Minibinder design against a DUF4325 domain-containing protein from Gammaproteobacteria

Target sequence: MNSHKTIPVTTEFHPRPKGRYAKDAPGCEKSSGEVFRKQCLVPALREFDSVLVDLTGYNRYGRSFLDEAFGGLISREHFTKAELDKKLTVKHDDVESFISIINERIISAEENRLKE

Starting binder sequence: MRVEIKLDPSMSLEEKVKIIIREVTRAGVKAGRSKREIQDLISDALMEVLLPEDELTAEQVERIQRLAARYVGEPGSFFEELLREAEERERRRQ

The two are predicted to dock like this:
């Protein structure tokens, strides 16, 4: 049986995600990439066979947020790229470049992991 | 980390970008952030400061991303010179 979870970020996590770490600034304890990774991504990836993260609805995602949330799956949480390739899909219906950034950061984190 | 940046409306785009990079780089070095994190902070600040509208098109987002890459991502870039300067300044304070 293949279980699946869809995470519509702007409605299930935060309408305006921002920041890298929870402590970066007031509000980041609810909006940051660290918090999104810990509260939403990791639990979903461990519970479900596949996870779709839908970024649609917001066009100001920063590189800090995307790197900490997604690159952090490897660098902080120790997933491998092979695992993420099997389980994780990310989309943004309007801004393709966010997907490119995420893929680049996952690849970079994997390269660093393999040097360990 | 919060960085307050004051920009004169009469400044050219190039002048505004250079000020943002300088201030964010100095703050990032002082806060002990890595080169990669500082690059990301610069990109974030460029989008926040130069595109203050809440509703952005895909084209506007991609244009600011290309702008950031030009000043930050290239070897010998303006950012790398400023990073070196900021690291030297921080070393002297200690």
């Amino acid at each position: 049986m293949n279980s699946h979870k869809t995470i519509p970020v702007t409605t299930e996590f935060h309408p305006r995600p921002k920041g890298r770490y929870a402590k970066d600034a007031p509000g980041c304890e609810k909006s940051s990439g660290e918090v999104f990774r810990k509260q939403c991504l990791v639990p979903a990836l461990r519970e479900f066979d596949s996870v779709l993260v839908d970024l649609t609805g917001y066009n100001r995602y920063g590189r800090s947020f995307l790197d900490e949330a997604f690159g952090g799956l490897i660098s902080r949480e120790h997933f491998t790229k092979a695992e993420l390739d099997k389980k994780l899909t990310v989309k943004h219906d309007d801004v393709e470049s966010f997907i490119s950034i995420i893929n680049e950061r996952i690849i970079s984190a994997e390269e660093n992991r393999l040097k360990e | 980390m919060r960085v307050e940046i004051k920009l004169d409306p009469s400044m050219s785009l190039e002048e505004k970008v250079k000020i943002i990079i300088r201030e964010v780089t100095r703050a990032g070095v002082k806060a002990g952030r890595s080169k990669r994190e500082i690059q990301d902070l610069i990109s974030d600040a460029l989008m926040e400061v130069l595109l203050p509208e809440d509703e952005l098109t895909a084209e506007q987002v991609e244009r600011i991303q290309r702008l950031a890459a030009r000043y930050v991502g290239e070897p010998g870039s303006f950012f790398e010179e400023l990073l070196r300067e900021a690291e030297e300044r921080e070393r002297r304070r200690q």

All structures here are computed, and every effect on binding is judged from those predictions rather than measured.

Trial 1. Leu56Ser + Ala58Lys is made on the starting binder, the first reference. Binder Leu56 rests against target Arg60 and hydrogen-bonds through its backbone to target Asn59, while Ala58 touches target Val95. Our model estimates that the swaps leave binding about the same. Ser56 keeps the backbone bond but gives up the packing, and Lys58 trades Val95 for a salt bridge to target Glu96. Gains and losses may cancel, and the reference stays.

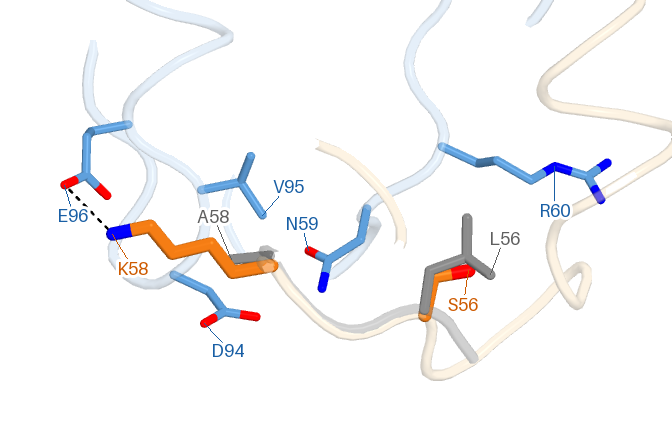
Leu56Ser + Ala58Lys near target Asn59, Arg60, Val95 and Glu96, with old side chains gray, new ones orange and target residues blue. The close-ups each come from a single predicted structure, whose polar contacts are dashed; only those that persist from model to model count as bonds in the text.

Trial 2. Glu53Ser + Leu56Ile changes the binder loop beside target Asn59 and Arg60, which Leu56 contacts; Glu53 only grazes Arg60. The modeled complex suggests little change in binding, so neither swap is kept. Ser53 is just as peripheral, and Ile56 retains the backbone bond while packing against both target residues. One aliphatic side chain seems to stand in for the other.

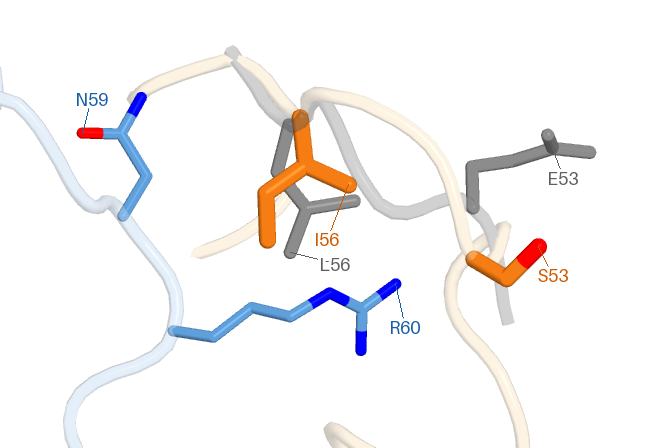
Glu53Ser + Leu56Ile beside target Asn59 and Arg60.

Trial 3. Glu37Arg + Asp44Glu alters the binder's second helix. Glu37 lies against target Arg20 and Tyr21, hydrogen-bonding to the tyrosine. Asp44 sits on target Gly62 and hydrogen-bonds to Ser64 and the backbone of Arg63 and Ser64. Predicted affinity falls sharply, and the reference stands. The binder shifts, with Arg37 pairing with target Asp24 and Glu44 reaching toward target Lys18 and Gly19. Glu44 still bonds to Ser64 but loses the original backbone bonds. A short carboxylate probably suits that helix start, though the charge reversal at 37 may also contribute.

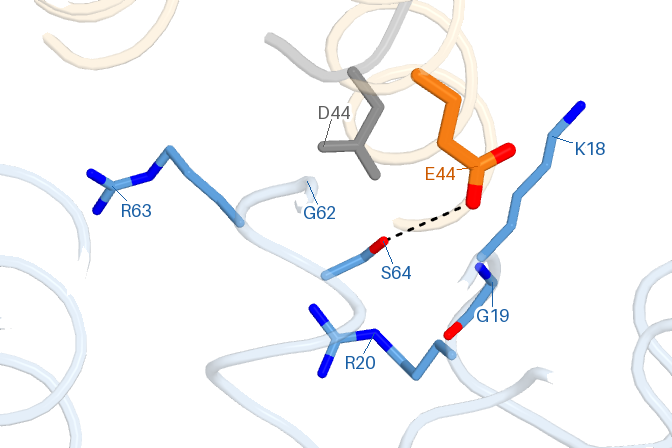
Asp44Glu among target Lys18, Gly19, Gly62, Arg63 and Ser64.

Trial 4. Arg36Leu + Asp40Met + Leu41Phe replaces three residues on the same helix. Binder Arg36 is near the like-charged target Arg105, Asp40 forms salt bridges with target Arg20 and Arg105, and Leu41 brushes target Ser64. The predicted verdict is a severely impaired binder, which is set aside. The model cannot place it reliably, so its contacts are unknown. Removing the acid between two arginines is a plausible cause, but no swap is isolated.

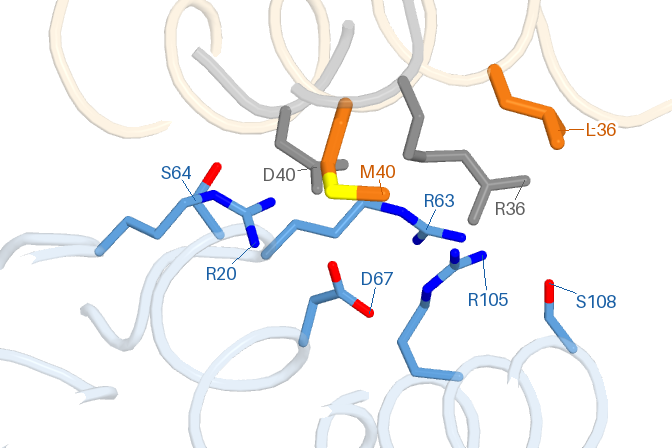
Arg36Leu + Asp40Met with target Arg20, Arg63, Asp67 and Arg105.

Trial 5. Glu37Trp + Leu41His replaces the binder's contact with target Arg20 and Tyr21 and its light touch on Ser64. Our model estimates much weaker binding, and the reference is unchanged. Trp37 leans on Arg20 and His41 on Ser64, but the hydrogen bond to Tyr21 is gone. Binder Met1 and Arg33 also release target Asp24. Extra bulk apparently does not replace the polar contacts at this edge.

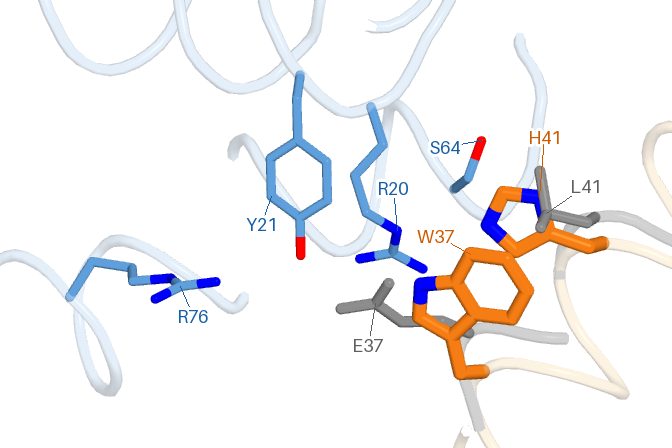
Glu37Trp + Leu41His near target Arg20, Tyr21 and Ser64.

Trial 6. Asp40Ser + Asp44Ala removes the binder carboxylates that engage target Arg20 and Arg105 and the Gly62 to Ser64 segment. The modeling suggests far looser binding, so the pair is dropped. No dependable binding arrangement emerges. Serine cannot form salt bridges and alanine has no side-chain hydrogen bonds, so the likely cause is loss of these polar anchors, in unknown shares.

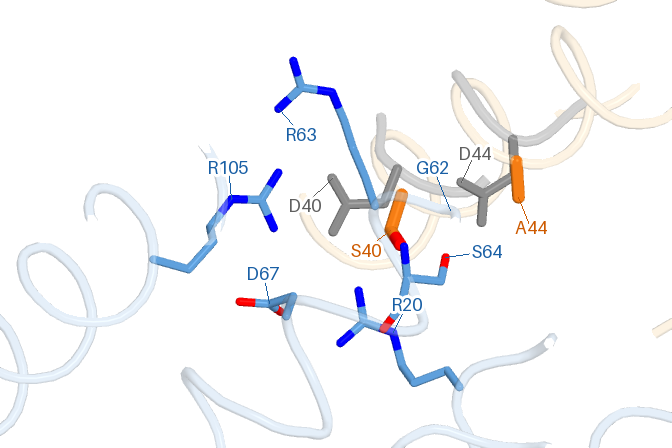
Asp40Ser + Asp44Ala laid onto the reference's pose, with target Arg20, Gly62, Arg63, Ser64 and Arg105.

Trial 7. Met1Leu + Ser43Thr + Gln65Leu touches three separate sites. Binder Met1 makes a backbone hydrogen bond with target Asp24, Ser43 rests on target Arg63, and Gln65 skims target Arg63, Ser97 and Ile101. Affinity is predicted to drop steeply, and the swaps are discarded. Leu1 and Thr43 retain the old contacts, and Leu65 packs against Ile101. Binder Glu37 loses its packing on target Tyr21 and Ala58 leaves target Val95, but these small changes do not explain so large a drop.

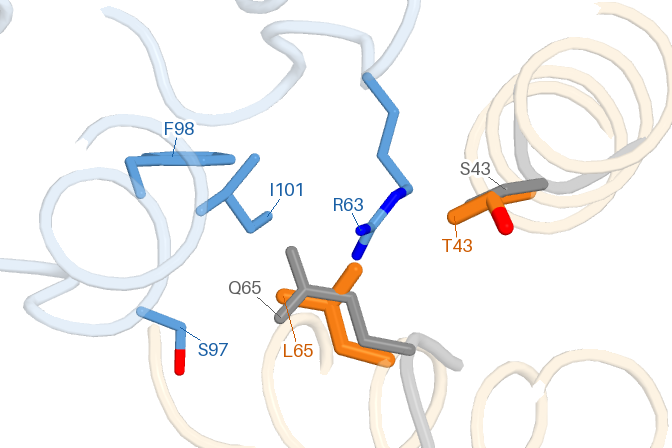
Ser43Thr + Gln65Leu near target Arg63, Ser97 and Ile101.

Trial 8. Pro52Tyr + Glu53Gln + Val61Asn changes two binder loop residues at the fringe of target Arg60, along with the valine that sits against target Phe98. The computed verdict is a strongly impaired binder, and the reference holds. Tyr52 stays marginal and Gln53 has no lasting contact. Asn61 leaves Phe98, touching target Val95 and hydrogen-bonding to the backbone of target Asn59. A polar amide probably suits this hydrophobic patch poorly, although losing the proline may matter too.

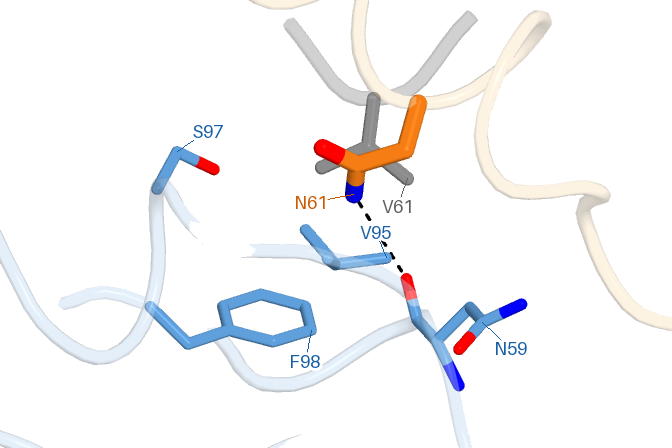
Val61Asn with target Asn59, Val95 and Phe98.

Trial 9. Leu56Pro + Ala69Glu pairs a swap at the binder's contact with target Asn59 and Arg60 with one at an alanine that has no regular target partner. Our model estimates stronger binding, and this variant becomes the reference. Pro56 keeps the backbone bond and packs against both residues, while binder Glu55 now meets target Tyr58 and the Asn59 backbone. Since isoleucine packed similarly without a gain, proline may help by stiffening the loop. Glu69 has no steady contact here, but its charge could contribute near the basic target surface.

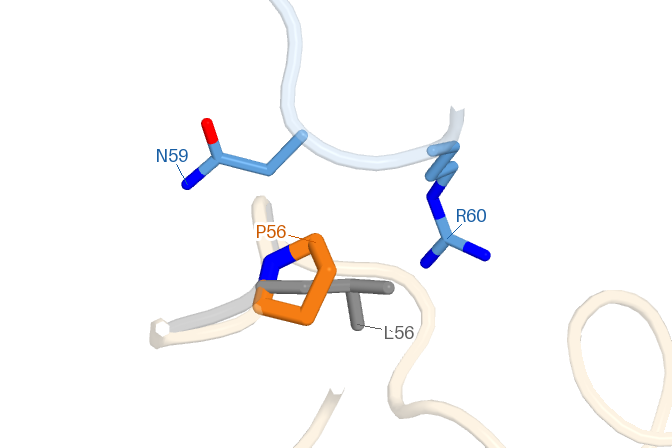
Leu56Pro beside target Asn59 and Arg60.

Trial 10. Glu37Asn + Glu48Ala removes two binder acids, one against target Arg20 and Tyr21 and the other salt-bridged to target Lys18. The modeled complex suggests looser binding, so both glutamates stay. Asn37 hydrogen-bonds to Arg20 but misses Tyr21, and Ala48 has only a faint contact with target Arg60. Reach and negative charge both seem useful along this basic loop.

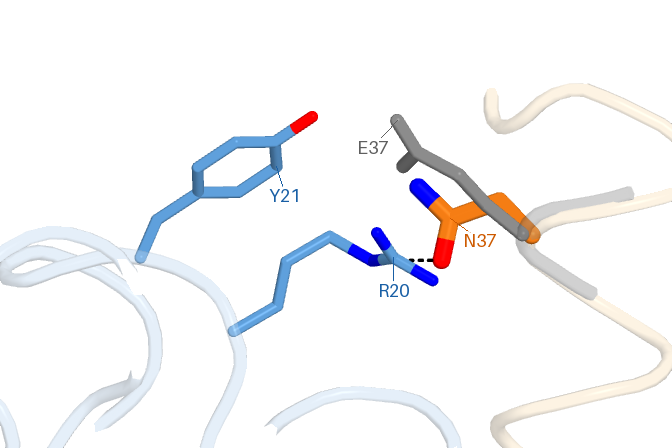
Glu37Asn near target Arg20 and Tyr21.

Trial 11. Asp54Gly + Gly73Phe + Phe78Lys changes a binder residue whose backbone hydrogen-bonds to target Arg60 and two with no consistent target contact. Predicted affinity rises, and all three swaps enter the reference. Gly54 preserves the backbone bond, Phe73 lies against target Arg63, and Lys78 remains outside the interface. Binder Glu62 gains hydrogen bonds to target Ser97, and Gln65 gains one to Arg63. The third helix may be better seated, though no single swap can take the credit.

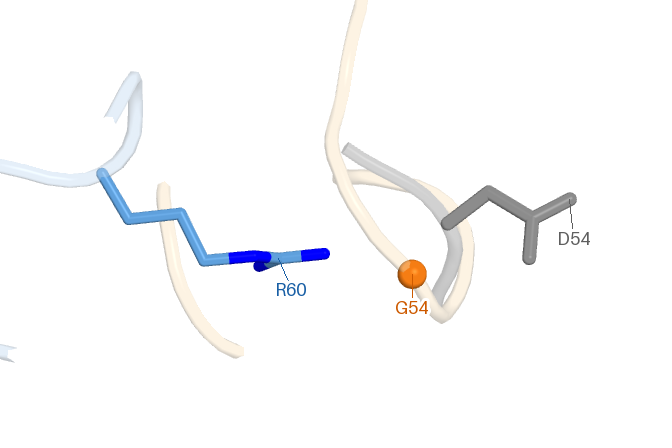
Asp54Gly beside target Arg60.

Trial 12. Thr25Ser + Gln65Asn + Glu74Pro includes just one interface residue, binder Gln65, which now hydrogen-bonds to target Arg63 and Ser97. The predicted verdict is an equivalent binder, and the reference is retained. The shorter Asn65 keeps the Arg63 bond and loses Ser97, while Ser25 and Pro74 make no lasting contact. An amide that reaches Arg63 appears sufficient.

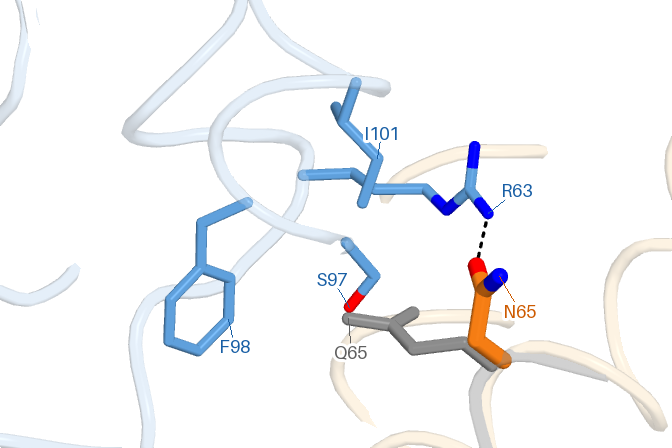
Gln65Asn with target Arg63 and Ser97.

Trial 13. Asp40Trp + Glu48Thr + Phe73Gln replaces the binder's salt bridges to target Arg20, Arg105 and Lys18, plus its ring against target Arg63. Our model estimates a large loss of binding, and nothing is carried forward. Trp40 contacts target Arg20, Arg63, Asp67 and Arg105 but offers no countercharge. Thr48 and Gln73 hardly reach the target. Lost charge pairing probably outweighs the added surface, with reduced packing at 73 a further possible cost.

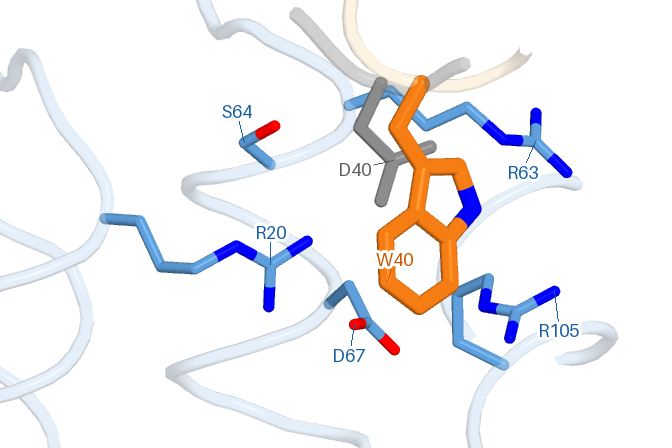
Asp40Trp among target Arg20, Arg63, Asp67 and Arg105.

Trial 14. Asp40Glu + Glu53Asp lengthens the binder acid between target Arg20 and Arg105 and shortens the one that grazes target Arg60. The modeled complex suggests essentially unchanged binding, so the reference continues. Glu40 holds both salt bridges, and Asp53 stays peripheral. Set beside the methionine, serine and tryptophan variants, this implies that charge matters more than exact length at position 40.

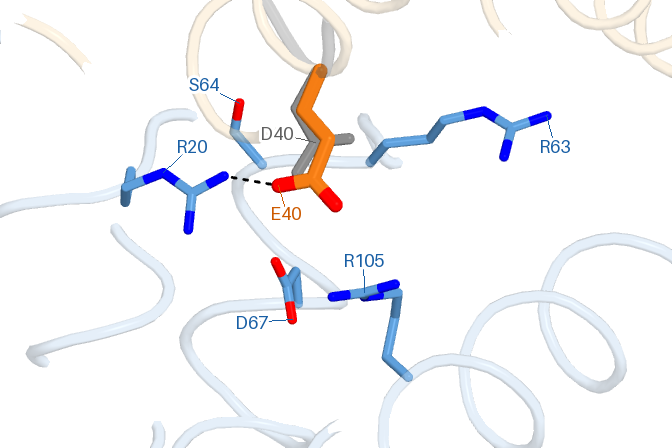
Asp40Glu with target Arg20, Asp67 and Arg105.

Trial 15. Gly54Asp + Pro56Ala + Lys78Phe restores two starting residues and replaces the proline. Binder Gly54 and Pro56 make backbone bonds to target Arg60 and Asn59, respectively, and Pro56 packs on both; Lys78 has no steady partner. Predicted affinity decreases, and the variant is not adopted. Asp54 trades the Arg60 bond for a salt bridge to target Arg16, Ala56 keeps only its backbone bond, and Phe78 stays clear of the target. The glycine and proline together may favor a loop shape that fits Asn59 and Arg60.

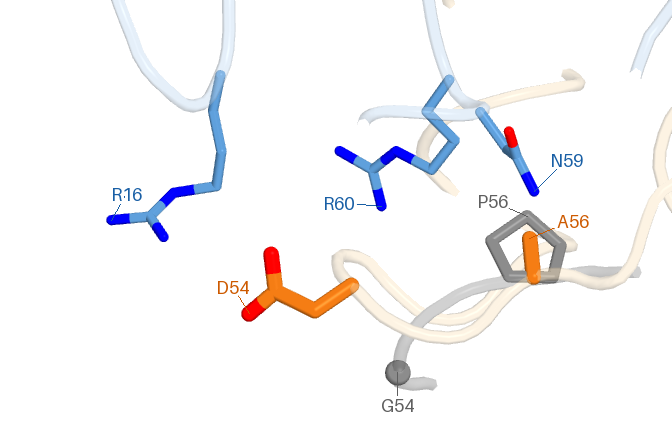
Gly54Asp + Pro56Ala near target Arg16, Asn59 and Arg60.

Trial 16. Glu62Lys + Ala68Lys + Glu69Lys puts positive charge on the binder's third helix. Glu62 hydrogen-bonds to target Ser97 and the backbone of Glu96 and Ser97. Ala68 skims target Arg63, with which Glu69 forms a salt bridge in this reference. The computed verdict is a heavily impaired binder, and the swaps are rejected. Lys62 and Lys69 lose their partners, and Lys68 sits close to Arg63. Lost acceptors and charge repulsion probably act together.

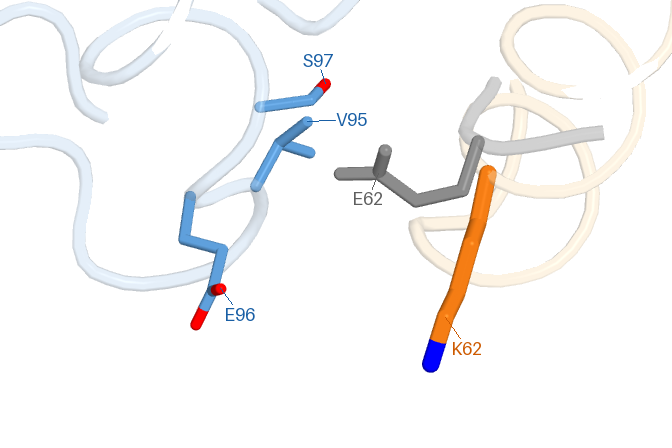
Glu62Lys near target Val95, Glu96 and Ser97.

The best design is the reference from trial 11, carrying Asp54Gly + Leu56Pro + Ala69Glu + Gly73Phe + Phe78Lys. It is predicted to bind far better than the starting binder, with a confidently modeled interface.

Final binder sequence: MRVEIKLDPSMSLEEKVKIIIREVTRAGVKAGRSKREIQDLISDALMEVLLPEGEPTAEQVERIQRLAERYVFEPGSKFEELLREAEERERRRQ

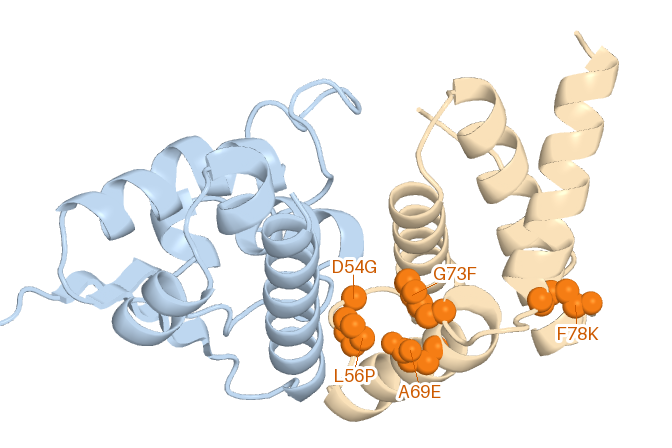
The whole final complex, with the target pale blue, the binder pale orange and side chains that differ from the start as orange spheres.

The predictions favor an acidic second helix facing the target's basic surface. Binder position 40 takes Asp or Glu to bridge target Arg20 and Arg105, and Asp44 suits the backbone of target Arg63 and Ser64. Glu37 and Glu48 extend this face to target Tyr21 and Lys18.

In the following binder loop, the models favor Gly54 and Pro56, with backbone hydrogen bonds to target Arg60 and Asn59, while position 53 tolerates Ser or Asp. On the third helix they favor hydrophobic Val61 against target Val95 and Phe98, and Glu62 at target Ser97. An amide at 65, Glu69 and Phe73 surround target Arg63.

The predictions disfavor replacing the interface acids with neutral or basic residues, lengthening Asp44, making position 61 polar and placing lysines near target Arg63. Because every trial combines swaps, these preferences for individual positions remain inferences.